# Side-chain swaps in a nanobody against a Leifsonia META domain-containing protein

Target, a META domain-containing protein from Leifsonia (possibly a single domain of it): MNRTRSAALTAILAAGLALTACTPQGGDVPGKWGSTDPGEPNLIINANGSYSGSDGCNTMKGTGTISGNTIDLGTVAMTKKVCNGVDTWMSTAASGKVDGNVMTVYDSSGARIGTIDRDD

Starting nanobody, numbered sequentially along the chain: QVQLVESGGGVVQPGRSLRLSCAASGFTFGDYRMGWYRQAPGKQRELVASISPGGSSANYADSVKGRFTISRDNSKNTMYLQMNSLKPEDTAVYYCATPDVYSGKLSEYSHWGQGTQVTVSS

This is the structural model for those sequences.
Amino acid sequence: MNRTRSAALTAILAAGLALTACTPQGGDVPGKWGSTDPGEPNLIINANGSYSGSDGCNTMKGTGTISGNTIDLGTVAMTKKVCNGVDTWMSTAASGKVDGNVMTVYDSSGARIGTIDRDD
Amino acid sequence: QVQLVESGGGVVQPGRSLRLSCAASGFTFGDYRMGWYRQAPGKQRELVASISPGGSSANYADSVKGRFTISRDNSKNTMYLQMNSLKPEDTAVYYCATPDVYSGKLSEYSHWGQGTQVTVSS
């Protein structure tokens, strides 16, 4: 599901409604992110901020806070198994910022640690 | 086009060191996570180390922790792997990798270099 825009301003050209309905920011955070292929990181983020997923090895879940185009993941519950050969870079994820079909992931220090794509 | 060129491989005795370099071009290097993988004969390619876009955090395979250090210099579009205390089991072709910058699957490593051979033997 790609919500690339409030391109759907079409119905309200004559009214001022089009001007106030053009910013679907914040609505772009929920969805499926990354890949469920073996060893790949992913997140499924619900509209209420709850999420589930994986760093490619261990499951990740919790309830985050969505604000604009960002999510603060809060406390991330993770399993603790070992997966040789997997890049578990998302294991330290603390927040994400969405720009279109890309989420940039940050750790608790605010440093970028990677990106994941929207999975539509 | 994305190009990745590894260098710095060679034949060394156990306990010695090598430093690998990966020169990158064709994309905005500092925006992407980078990694080193290796493949020994008859084995599957495995992660050695990966590094965040800014270089502030790294992941390592258990077999190389404490011996190998990954780093990057984004001003030179180059990633490095310092390999200390080399063992015969480190013998492999080493590849640098980046996510596929053209496919929209930025979380997957899909661009690879040609590899550089590291051989550790007496």

All structures here, and all effects on binding, come from computer prediction rather than measurement.

## Design 1: E108S

Q: What happens when the binder's Glu108, in CDR3, becomes serine?

A: E108S is predicted to improve binding over the starting design, and the variant becomes the reference. Glu108 sits near the target's Asp37 and Glu40, which share its negative charge. Serine still rests against Glu40 and probably relieves that repulsion. A backbone hydrogen bond also appears between binder Leu47 and target Gly85.

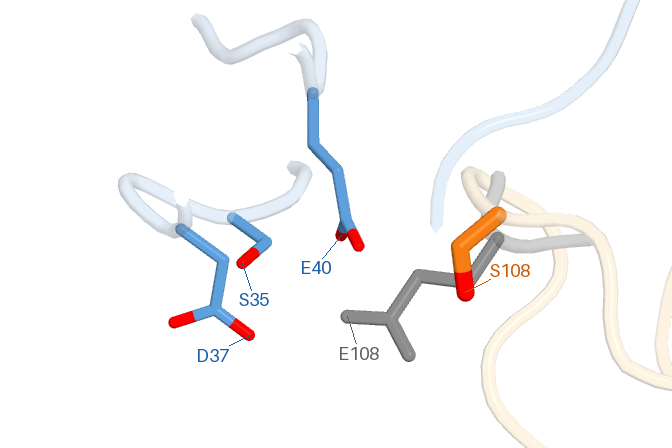
E108S, with the old side chain gray, the new one orange, and target Ser35, Asp37 and Glu40 blue. The close-ups each come from a single predicted structure, whose polar contacts are dashed; the discussion ignores those that don't recur across predictions.

## Design 2: L106G

Q: How does the binder fare with glycine in place of Leu106 in CDR3?

A: L106G leaves predicted binding about the same, so the reference stands. Leucine lies against target Val102, Thr115 and Asp117, and its backbone hydrogen-bonds to Asp117. Glycine only grazes the last two. The contacts do not explain why this loss is tolerated.

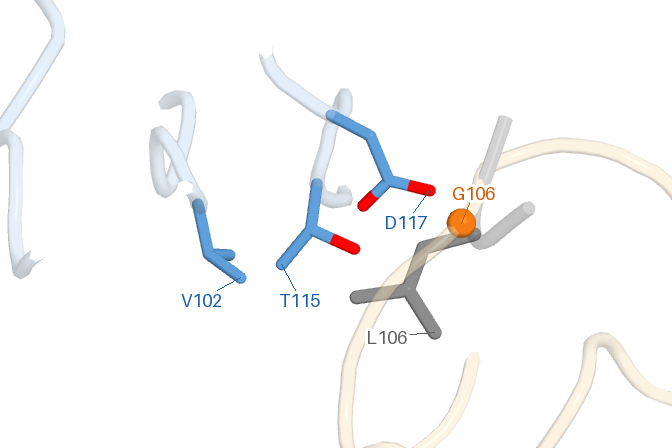
L106G beside target Val102, Thr115 and Asp117.

## Design 3: P53A

Q: What does alanine do in place of the binder's Pro53 in CDR2?

A: With P53A, the modelled interaction gets weaker. Proline nestles against target Arg112 and Ile113, whereas alanine makes no lasting contact. The salt bridge from binder Asp31 to target Arg112 also disappears. The ring may both supply contact surface and hold the loop in shape.

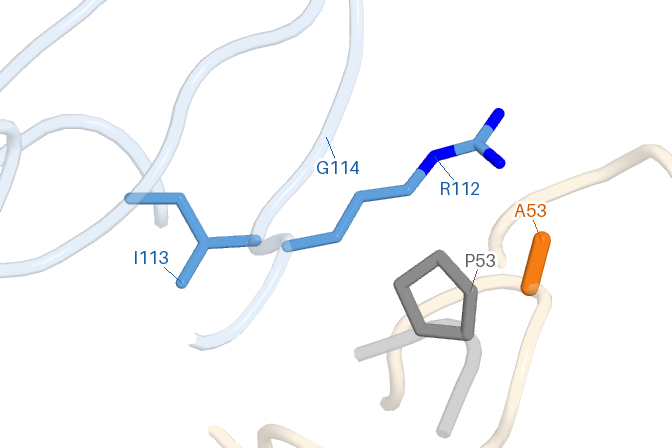
P53A with target Arg112, Ile113 and Gly114.

## Design 4: S50H

Q: What if the binder's Ser50, in CDR2, becomes histidine?

A: S50H is predicted to destabilize the complex severely. Serine hydrogen-bonds to target Asp87, while the histidine variant cannot be placed reliably on the target. A bulky ring may not fit where the small hydroxyl does.

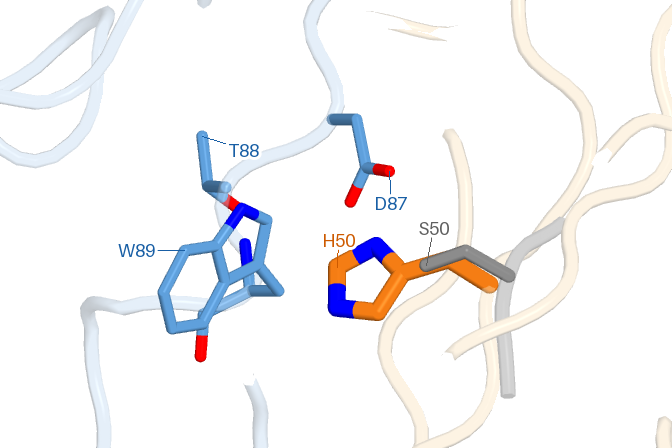
S50H near target Asp87, Thr88 and Trp89.

## Design 5: S108R

Q: How does arginine compare with serine at binder position 108?

A: S108R gives a better predicted binder and is carried forward in the new reference. Serine merely touches target Glu40. Arginine keeps that contact and forms salt bridges with both Asp37 and Glu40 of the target. Its long, positive side chain appears to turn a site that began with repulsion into one of attraction.

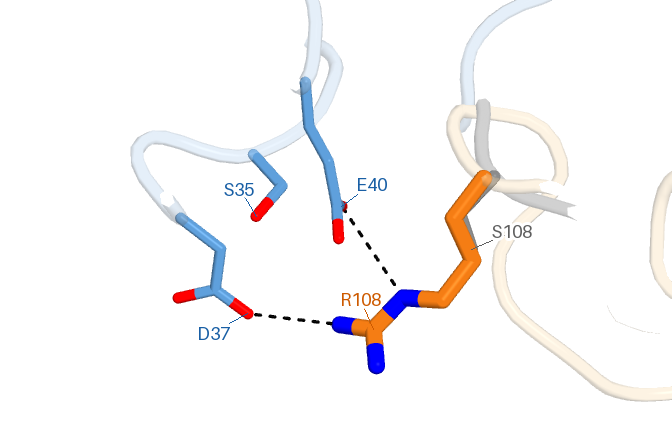
S108R alongside target Ser35, Asp37 and Glu40.

## Design 6: K105Y

Q: What follows from swapping the binder's Lys105, in CDR3, for tyrosine?

A: K105Y is predicted to impair binding. Lysine brushes target Gly34, Ser35, Asp117 and Asp119, and tyrosine keeps only a faint contact with Asp117. Nearby, binder Leu106 stops packing against target Asp117, and binder Ser107 loses its hydrogen bond to target Glu40. A positive charge may help near these acidic residues even without close contact.

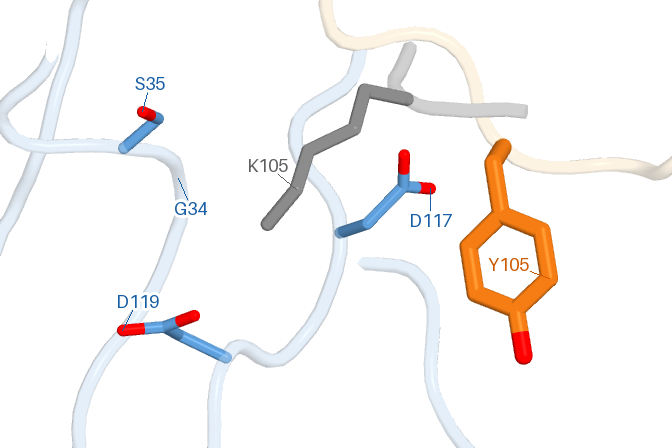
K105Y with target Gly34, Ser35, Asp117 and Asp119.

## Design 7: S56Y

Q: What is the effect of tyrosine in place of the binder's Ser56 in CDR2?

A: The S56Y variant is a far poorer predicted binder than the reference. Serine only skims target Ala111, and tyrosine finds no consistent partner. So small a change in contacts does not account for so large a drop.

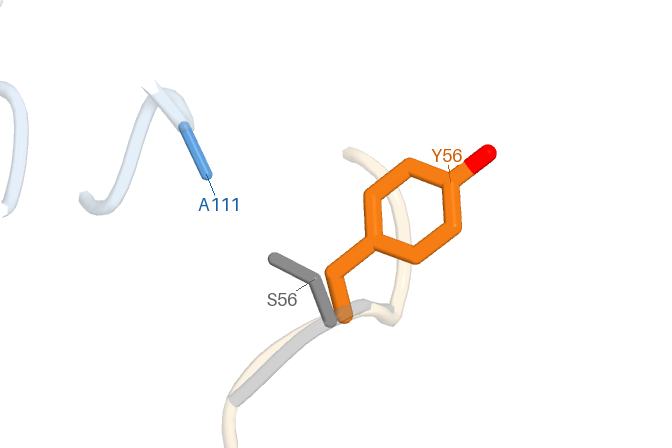
S56Y and target Ala111.

## Design 8: R33V

Q: How does the complex respond when the binder's Arg33, in CDR1, becomes valine?

A: R33V makes the modelled interaction much weaker. Arginine does three jobs on the target: it forms a salt bridge with Asp87, lies against Trp89 and hydrogen-bonds to the backbone of Ile113. With valine, no dependable arrangement of the complex emerges. A short, uncharged side chain presumably cannot span these partners.

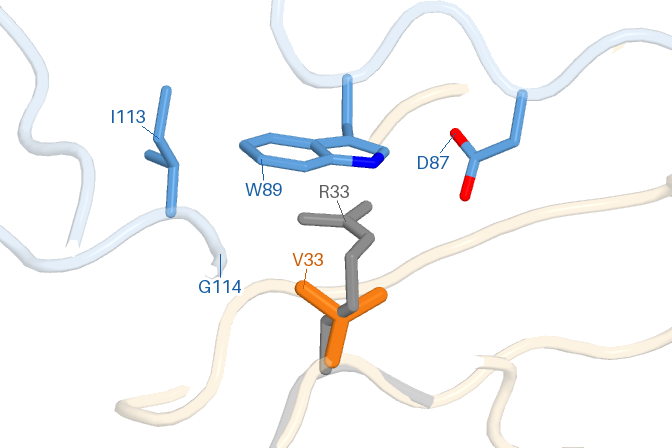
R33V, laid onto the earlier design's pose, with target Asp87, Trp89, Ile113 and Gly114.

## Design 9: N59L

Q: What happens when leucine replaces the binder's Asn59 in CDR2?

A: N59L is predicted to stabilize the complex, so the reference now carries Leu59 as well as Arg108. Asparagine hydrogen-bonds to target Asp87 and the backbone of target Thr88. Leucine gives up both bonds and settles against Thr88. Polar groups must shed water to bond across an interface, so nonpolar packing may be the better bargain here.

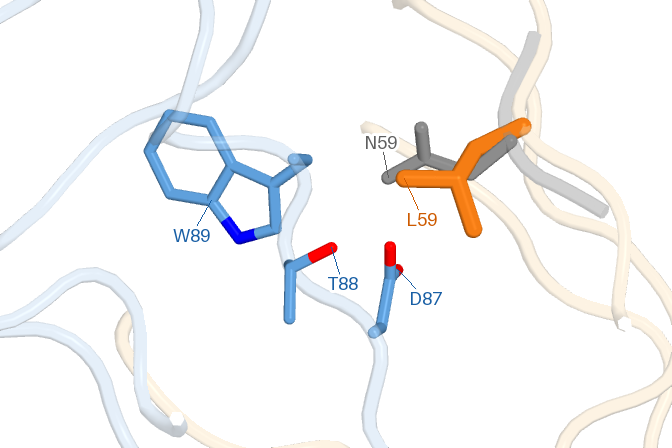
N59L beside target Asp87, Thr88 and Trp89.

## Design 10: L106G

Q: With Leu59 and Arg108 in the binder, what does swapping its Leu106 for glycine do?

A: In this setting, L106G is predicted to impair binding. Leucine now contacts target Ile116 as well as Val102, Thr115 and Asp117, with a backbone hydrogen bond to Asp117. Glycine loses all of these and just brushes target Glu40. New hydrogen bonds from binder Ser107 to target Glu40 and Trp89 apparently do not compensate. The same swap is neutral in design 2, so its effect seems to depend on the rest of the binder.

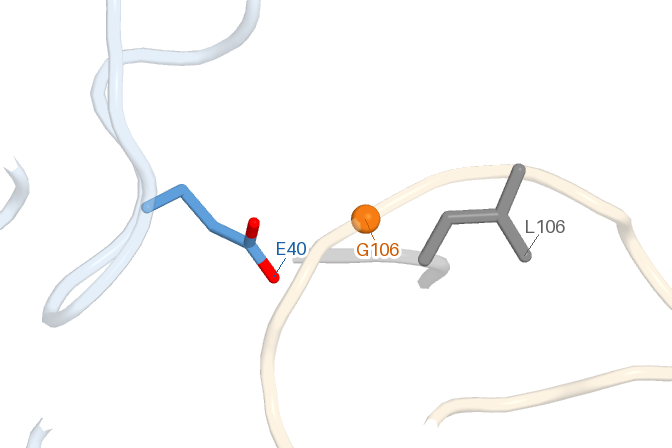
L106G with target Glu40, the old binder laid onto the new pose.

## Design 11: R108Y

Q: How does tyrosine fare in place of the binder's Arg108?

A: The modelled interaction gets far weaker with R108Y. Tyrosine still leans on target Glu40, but the salt bridges to Asp37 and Glu40 are gone, as is the one between binder Asp31 and target Arg112. This suggests that bulk cannot stand in for arginine's charge.

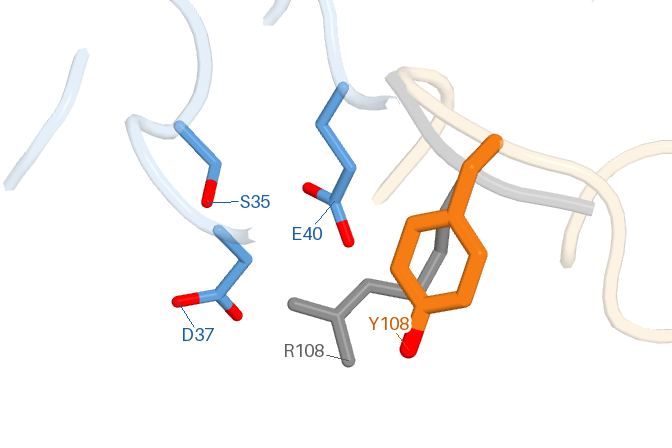
R108Y near target Ser35, Asp37 and Glu40.

## Design 12: R33K

Q: What if the binder's Arg33 becomes lysine?

A: R33K is predicted to impair binding greatly. As with valine, the variant has no trustworthy placement on the target. Lysine keeps the positive charge, so charge alone seems insufficient. Arginine's reach and flat guanidinium group, with its several hydrogen-bond donors, are probably what let it engage target Asp87, Trp89 and Ile113 together.

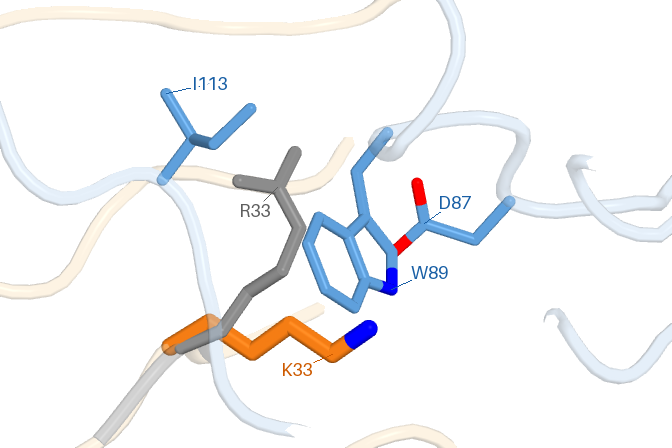
R33K, laid onto the earlier design's pose, with target Asp87, Trp89 and Ile113.

## Design 13: S52P

Q: What does proline do in place of the binder's Ser52 in CDR2?

A: S52P yields a much poorer predicted binder. Serine lightly touches target Arg112 and Ile113, and proline makes fuller contact with Ile113. However, binder Leu47 loses its backbone hydrogen bond with target Gly85, and binder Ser107 no longer rests on target Gly34. Proline restricts the backbone and may shift how the binder sits.

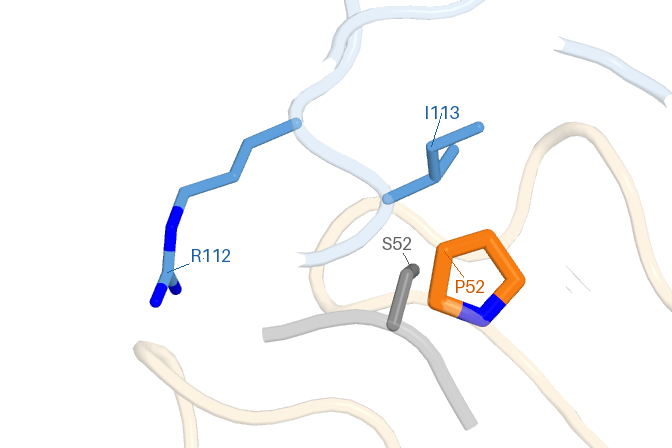
S52P beside target Arg112 and Ile113.

## Design 14: K105Q

Q: How does glutamine compare with lysine at binder position 105?

A: K105Q is predicted to destabilize the complex. In the current reference, lysine forms a salt bridge with target Asp119. The glutamine variant instead has a hydrogen bond from its backbone to target Asp117. Since tyrosine also falls short here, the positive charge probably matters.

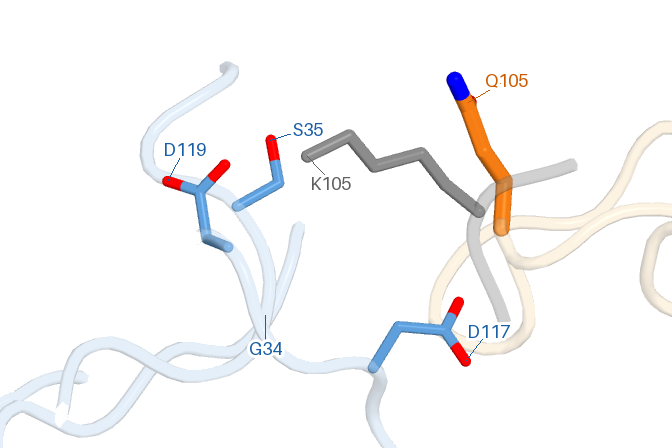
K105Q with target Gly34, Ser35, Asp117 and Asp119.

## Design 15: S50T

Q: What is the effect of swapping the binder's Ser50 for threonine?

A: S50T sharply weakens the modelled interaction. Threonine keeps the hydrogen bond to target Asp87 and adds packing against it, and other contacts appear nearby. Yet binder Leu47 loses both its backbone bond with target Gly85 and its contact with target Val86. Together with S50H, this suggests a site too tight for even an extra methyl group.

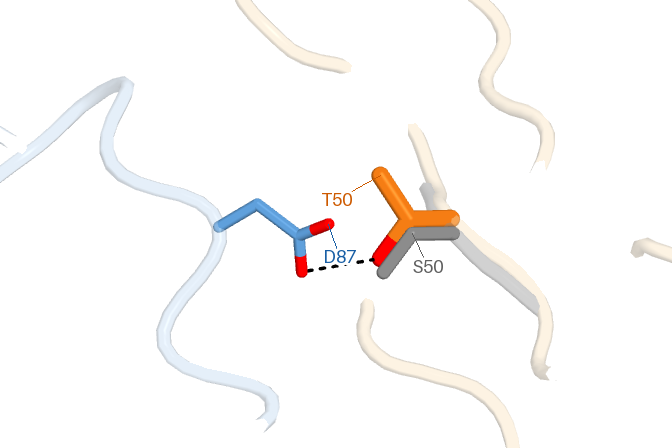
S50T and target Asp87.

## Design 16: R108E

Q: What happens when the binder's Arg108 becomes glutamate, with Leu59 present?

A: R108E is predicted to destabilize the complex strongly. The salt bridges to target Asp37 and Glu40 vanish, and glutamate holds no stable contact with the target. Repulsion between like charges is the likely cause, in agreement with design 1.

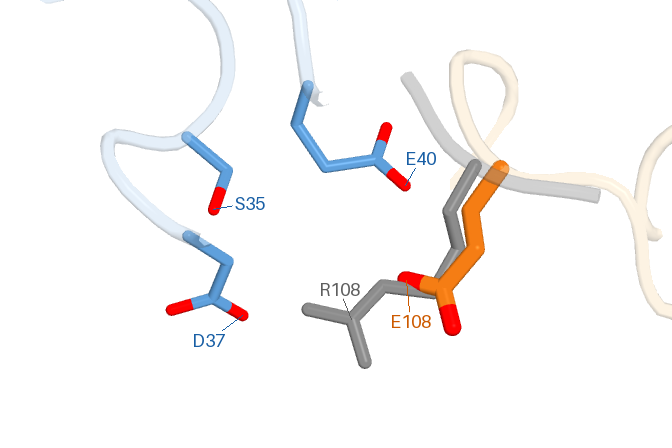
R108E with target Ser35, Asp37 and Glu40.

## The final design: N59L+E108R

The best overall is design 9, a far better predicted binder than the starting nanobody, with a confidently modelled interface. It carries N59L+E108R, with position 108 reaching arginine by way of serine.

Final sequence: QVQLVESGGGVVQPGRSLRLSCAASGFTFGDYRMGWYRQAPGKQRELVASISPGGSSALYADSVKGRFTISRDNSKNTMYLQMNSLKPEDTAVYYCATPDVYSGKLSRYSHWGQGTQVTVSS

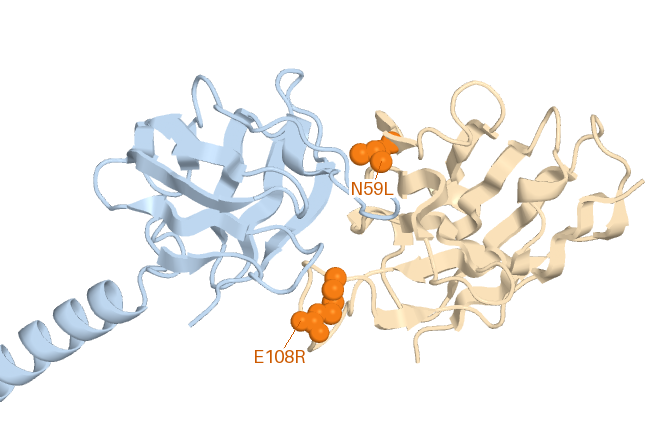
The whole final complex, with the target pale blue, the binder pale orange and the side chains changed by N59L+E108R as orange spheres.

## What this target wants from a binder

The predictions favor positive side chains facing the target's acidic loops. Binder Arg108 pairs with target Asp37 and Glu40, binder Lys105 with target Asp119, and binder Arg33 with target Asp87. At position 33, even lysine is no substitute. Target Asp87 also takes hydrogen bonds from binder Ser50 and Tyr109, while target Arg112 is met by the binder's acidic Asp31 and the backbone of its Gly30.

Around these polar contacts, the predictions favor nonpolar packing: binder Pro53 against target Arg112 and Ile113, binder Leu59 against target Thr88, and, in the final setting, binder Leu106 against the target's strands at Val102 and Thr115 to Asp117. The binder's framework Leu47 lies along target Gly85 to Asp87.

In the binder, the predictions argue against an acidic residue at 108, loss of positive charge at 33, 105 or 108, a side chain larger than serine at 50, proline at 52 and tyrosine at 56. They favor judging each swap by the whole interface, since a contact gained at one position can come with losses elsewhere.